Designing a minibinder against endoribonuclease YbeY

How does a small protein cover oily side chains when charged ones lie all around them? This site on the bacterial endoribonuclease YbeY mixes tryptophan, leucine and methionine with several acids and an arginine, so a binder faces both kinds of chemistry at once.

Target sequence: MAVEILNESGIEVPEDALLRMARHVYARLHVHERAETAVTVVDAARMAELHEEWMDLPGPTDVMSLPMDELTPGSPEAPAEGVLGDVVLCPEVAAEQAARGGHSRDDELLLLLTHGMLHLLGYDHVEDAEREEMFTLQDRLVSEVLGRPAPAPTVED

Starting binder, 64 residues: MRSVDYLKLTLEERIMFMNFFRAWRQGRIPDYESAQELAKIFAELGADVDSEDMQIILAVLRSR

Predicted structure:
Amino acid sequence: MAVEILNESGIEVPEDALLRMARHVYARLHVHERAETAVTVVDAARMAELHEEWMDLPGPTDVMSLPMDELTPGSPEAPAEGVLGDVVLCPEVAAEQAARGGHSRDDELLLLLTHGMLHLLGYDHVEDAEREEMFTLQDRLVSEVLGRPAPAPTVED
Amino acid sequence: MRSVDYLKLTLEERIMFMNFFRAWRQGRIPDYESAQELAKIFAELGADVDSEDMQIILAVLRSR
């Protein structure tokens, strides 16, 4: 699997669990094992810089998805090939959101990674029907990896 | 993409790569300075000059 955790934050994160989560997304959405995803972990200061640069918004955010090839899910016969892009995670924001949601930071990071990877694969939540489909899928994928019900997603626009 | 290993790029290089090829895909003219930097990066990483990605970079460098 061509997924790497690129931790630039100096903050410890559950890299094995994050890789297991990404592998599961690849398997369930039929992404070719050679398709590349960078999971980049940054501190709040660095995320704030990226957030302003890419979105013209101040302050750090929890996750950013930077799609490269604009892939969509494949099939068993024709797995999606190419470069998904980057999922950028901020453990500090994840910790704050997890506290508000009543679950662990590490569970929140799994939720955010899955959310970001679904965006890289063409899912969105602009319309209500898209939102329901995307969050239903996200909940299922995370629950399968955890072996228990996923925490409720924190609502980020 | 197949021309270079995306995961060997730095975050800043991945962002530049992404913006360049997104512009091309959307029918916009990619940034010329980015084409120059990407050509250097691809050469340093041993990219195939005949690859689709390299041909796009070279096409931008040849434009005015």

All structures and outcomes here come from computer prediction, and none from laboratory measurement.

The starting binder meets the target with an N-terminal loop, which includes positions 2 to 7, and its first helix, which includes positions 11 to 25. Each step makes one or more replacements in the current lead, the best binder so far, and is judged against it. Replacements carry forward only when predicted binding improves.

What does F21M do in the binder's first helix?

Result: Predicted binding is improved, and this becomes the current lead. Methionine rests against target M68, as phenylalanine did, while binder R2 gains contact with target V83 and binder Y6 with target M68. The flexible side chain may let the binder settle more closely.

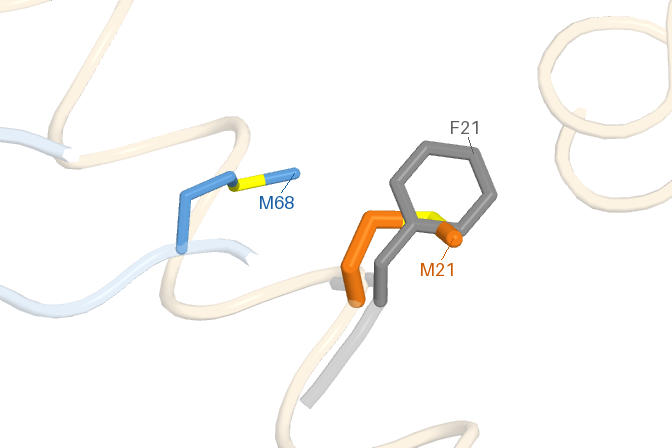
F21M beside target M68, with the old side chain gray, the new one orange and the target blue. The close-ups each come from a single predicted structure, whose polar contacts are dashed; only those that persist from model to model count as bonds in the text.

What follows from E12D/M16R/N19F, along the same helix?

Result: The trio improves predicted binding and is kept. Positions 12 and 16 had no stable partners in the current lead; now D12 forms a salt bridge with target R46, despite lying near target E53, and R16 leans on target W54. F19 keeps asparagine's contact with target W54 and adds L66. Better cover of this hydrophobic patch plausibly helps, but no single replacement can take the credit.

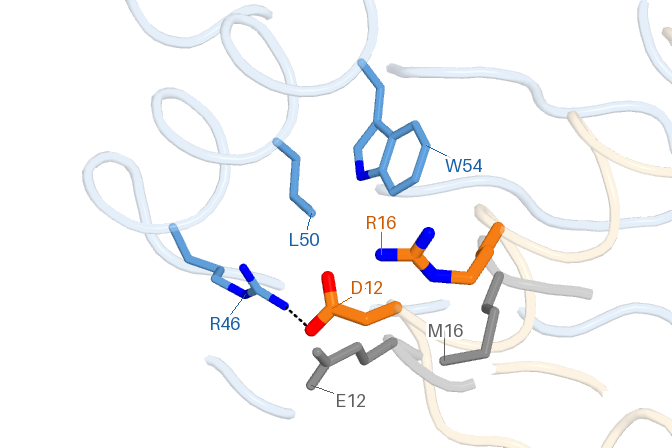
E12D and M16R with target R46, L50 and W54.

How does the loop respond to D5E?

Result: Predicted binding is essentially unchanged, so D5 stays. Either acid only grazes target E36, and a backbone hydrogen bond gained between binder L7 and that residue brings no evident benefit.

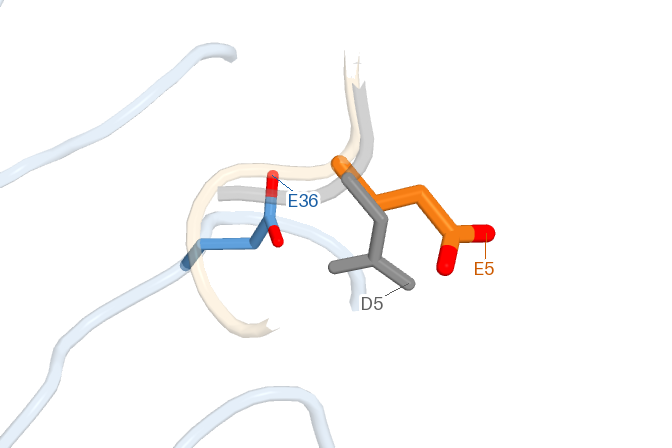
D5E beside target E36.

What happens with I15M/F19V/R25I in the helix?

Result: This step reduces predicted binding. M15 adds target L50 to isoleucine's contacts with W54 and L66, but the smaller V19 no longer reaches target L66. I25 gives up both arginine's salt bridge to target E70 and its hydrogen bond to the backbone of target M68. These losses probably outweigh the gain.

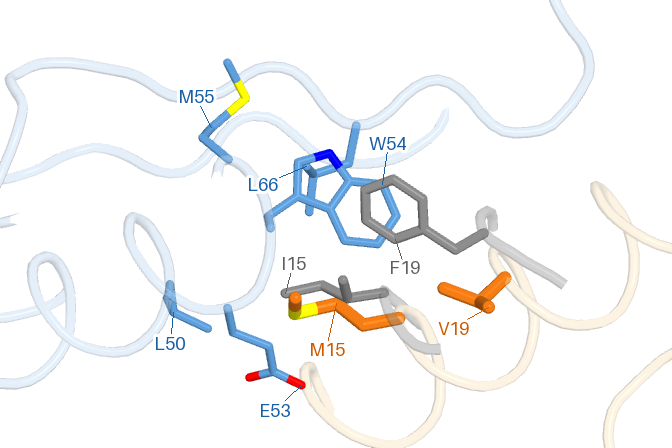
I15M and F19V with target L50, W54 and L66.

What does R25V do alone?

Result: Predicted binding is reduced. Valine makes no lasting contact, whereas arginine reached target E70 and the M68 backbone. With no other contacts changing, the long, charged side chain appears to matter in its own right.

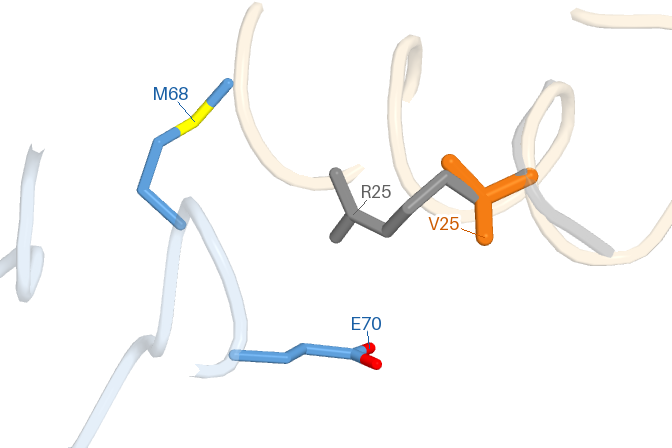
R25V with target M68 and E70.

How does the helix take F17L/M18T/R22K?

Result: Predicted binding stays about the same, and the set is not kept. The smaller L17 still meets target M68, and T18 holds methionine's contacts with target L66 and M68. K22 loses only arginine's faint touch on target P67. The main contacts survive, which fits the outcome.

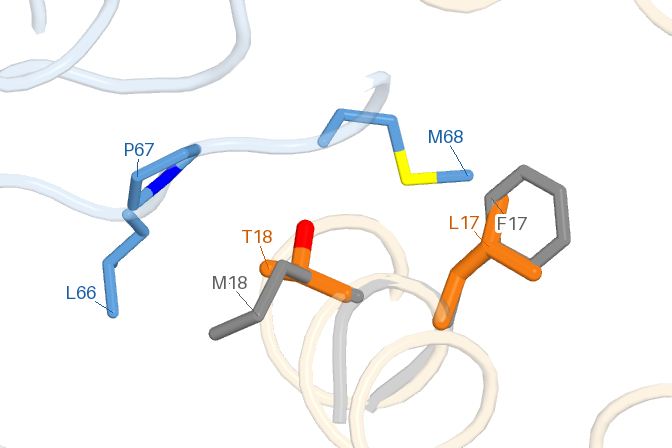
M18T and F17L with target L66, P67 and M68.

What comes of Y6F/L11N/I15L, spanning loop and helix?

Result: Predicted binding is greatly reduced. Without a hydroxyl, F6 cannot hydrogen bond to target D86. N11 leaves target T40 for L6 and E8, hydrogen bonding to the latter, and L15 trades target W54 and L66 for L50. Binder R16 also loses target W54. The helix seems to sit differently, though the cause cannot be pinned on one replacement.

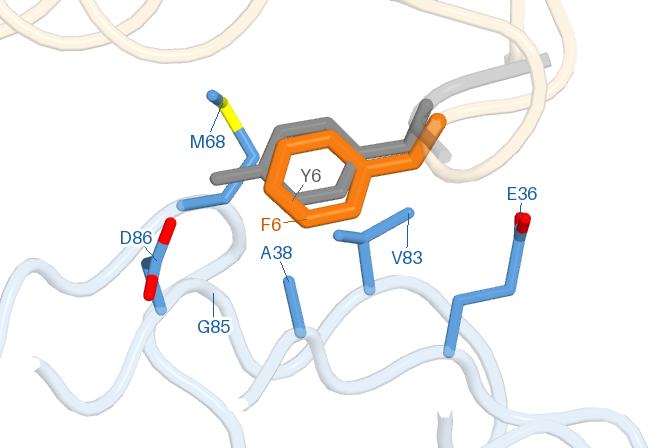
Y6F with target E36, V83, G85 and D86.

What if F17L and M18T return as part of R2L/F17L/M18T?

Result: Predicted binding is improved, and all three enter the current lead. In the loop, position 2 exchanges a salt bridge with target D69 for hydrophobic contact with target V83. Positions 17 and 18 keep their partners, target M68 for both and L66 for 18. Since that pair made no difference alongside R22K, R2L is the likeliest contributor, although it is not tested alone.

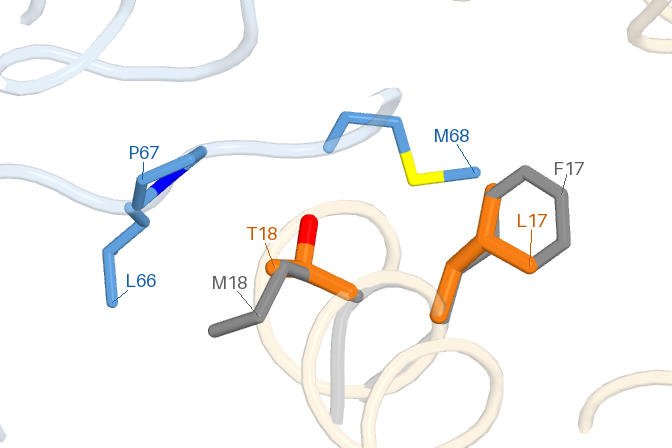
M18T and F17L beside target L66, P67 and M68.

How does the binder fare with L2W/Y6H/I15Y?

Result: Predicted binding is sharply reduced. The variant cannot be placed reliably on the target, so its contacts are unknown. Previously L2 lay against target V83, Y6 hydrogen bonded to target D86, and I15 met target W54 and L66. Bulky rings at 2 and 15 might crowd those sites, and histidine might fall short of D86, but this is conjecture.

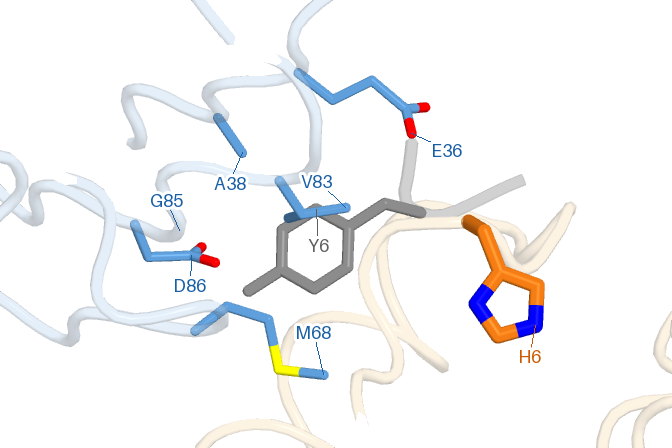
Y6H laid onto the earlier design's pose, with target E36, V83 and D86.

What does Y6F do by itself?

Result: It leaves predicted binding about unchanged, and Y6 is retained. The hydrogen bond to target D86 and the contact with M68 disappear, but the ring still lies against target E36, V83, G85 and D86, and the backbone bond to E36 persists. The ring seems more important than its hydroxyl, which points toward L11N, I15L or the combination in the earlier Y6F/L11N/I15L loss.

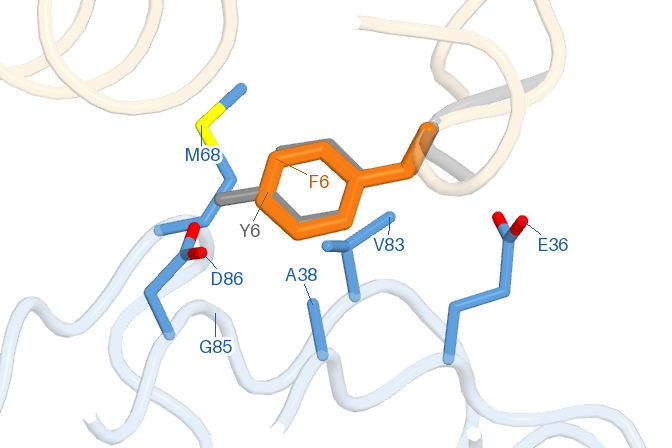
Y6F among target E36, M68, V83, G85 and D86.

What is the effect of R22F, at the edge of the helix's contact surface?

Result: Predicted binding is reduced. Arginine brushes target L66, P67 and E70, and phenylalanine brushes only E70. Such faint contacts explain little. Because lysine was tolerated in an earlier combination, a positive charge near this acidic surface may be useful.

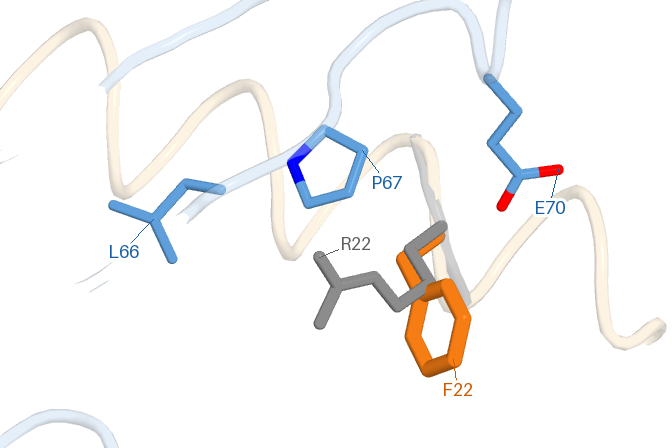
R22F with target L66, P67 and E70.

Where does L17R leave the design?

Result: Predicted binding is strongly reduced. Arginine still lies against target M68, while binder L2 loses target V83 and binder R22 gains a salt bridge to target E70. Phenylalanine and leucine both serve at this helix position, so the likely cost is placing a charge against a nonpolar methionine.

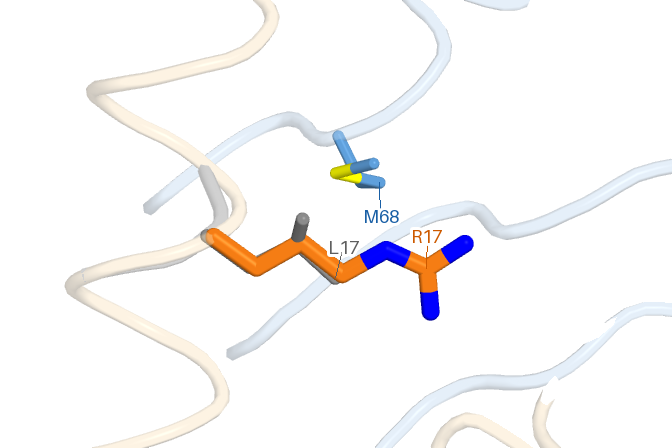
L17R beside target M68.

What about F19Q, two residues further along?

Result: The replacement reduces predicted binding. Glutamine touches target W54 but misses L66, and binder R16 loses W54 too. Asparagine and valine here also failed to reach L66, suggesting that a large hydrophobic ring suits the job of spanning both target residues.

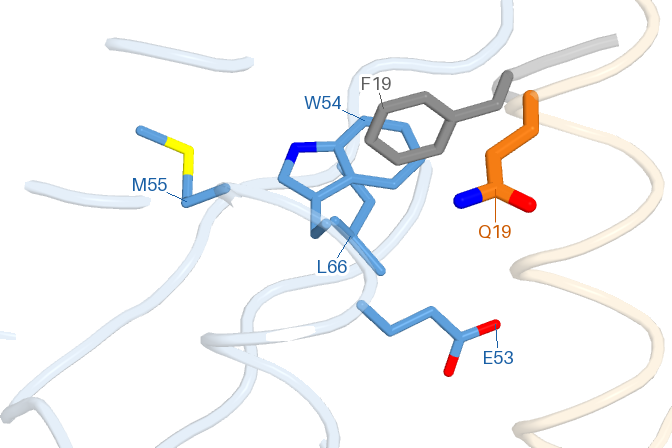
F19Q with target E53, W54, M55 and L66.

What does D5L/R16E/R25M bring?

Result: There is a large reduction in predicted binding. L5, like aspartate, hardly meets target E36. E16 loses arginine's contact with target W54, M25 loses the hydrogen bond to the target M68 backbone, and binder F19 slips off target L66. Removing two arginines may also weaken attraction to an acid-rich site, though these effects cannot be separated.

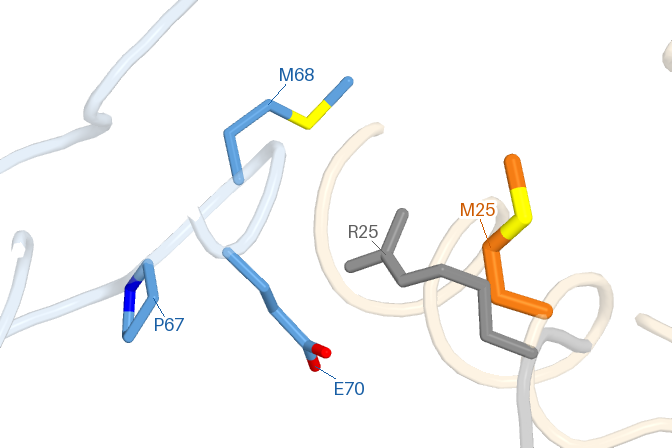
R25M with target P67, M68 and E70.

How does L7H play out in the loop?

Result: Predicted binding shows no real change, so L7 remains. Histidine keeps leucine's contacts with target E4 and A38, adds E36, and hydrogen bonds to the backbone of target A2, while binder Y6 loses target M68. A new hydrogen bond may merely replace one to water.

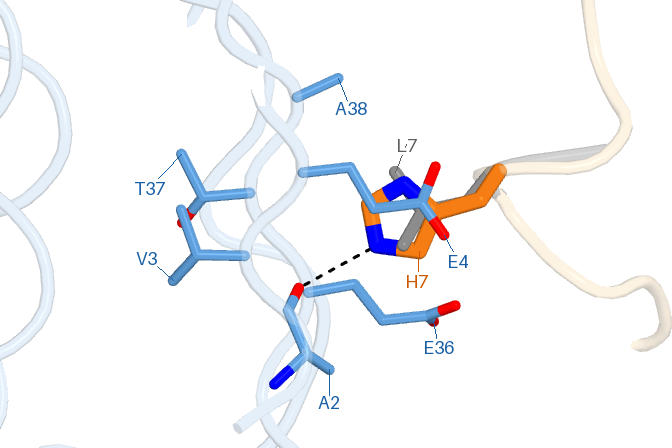
L7H with target A2, E4, E36 and A38.

What happens when L2V/I15L/L17I exchanges one aliphatic side chain for another at each position?

Result: Predicted binding is reduced. V2 moves from target V83 to M68, I17 nearly loses target M68, and binder Y6 loses it altogether. L15 keeps target W54 and L66 and also meets the charged D86. Side-chain shape appears to matter even when the chemistry is similar, but each replacement's share is unknown.

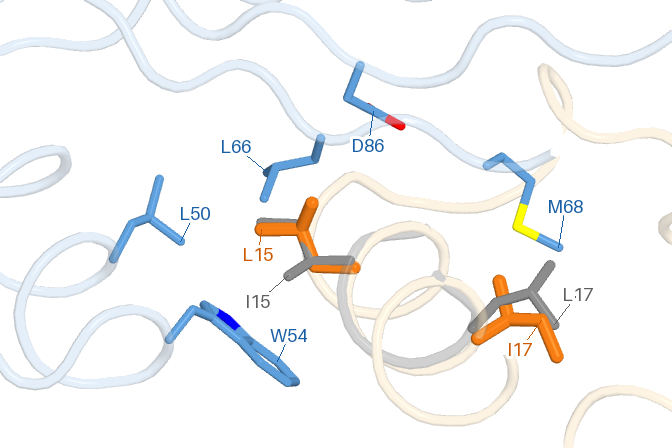
I15L and L17I with target W54, L66, M68 and D86.

What results from L11F/L17F/T18E in the helix?

Result: Predicted binding is greatly reduced. F11 extends beyond leucine's partner, target T40, to E8, V42, L50 and V88, and F17 stays on target M68. E18 keeps target L66 and M68 and adds W54, but brings its negative charge close to target D86. Binder I15 and R16 both lose target W54. Since earlier leads carried F17, repulsion at 18 or crowding at 11 is the more plausible cause.

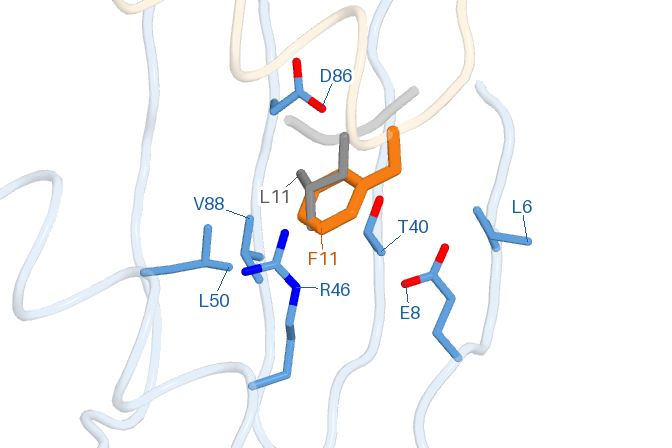
L11F with target E8, T40, L50 and V88.

The best design overall carries R2L/E12D/M16R/F17L/M18T/N19F/F21M. Its predicted binding is greatly improved over the start, and its interface is modelled with confidence.

Final sequence: MLSVDYLKLTLDERIRLTFFMRAWRQGRIPDYESAQELAKIFAELGADVDSEDMQIILAVLRSR

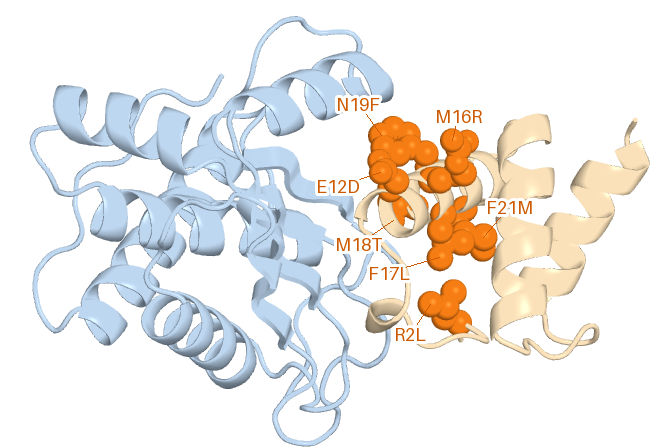
The whole final complex, with the target pale blue, the binder pale orange and side chains that differ from the start as orange spheres.

What, then, does this target want from a binder? The predictions favor a helix that covers target W54, L66 and M68. Binder I15 and an aromatic F19 span W54 and L66, with R16 alongside W54. Uncharged side chains surround target M68: leucine or phenylalanine at 17, threonine or methionine at 18, and methionine in preference to phenylalanine at 21. In the loop, they favor leucine at 2 against target V83 and tyrosine or phenylalanine at 6, while positions 5 and 7 allow some latitude.

Around this core, the favored design places L11 on target T40, D12 against target R46, and R25 on the backbone of target M68, with a positive residue at 22. Binder R14 bonds to target T40 and D86, though no step tests it. The predictions argue against arginine at 17, glutamine at 19, phenylalanine at 22 and a short hydrophobic residue at 25. Less certainly, because the evidence comes from combined replacements, they also discourage acids at 16 or 18 and departures from L11 and I15.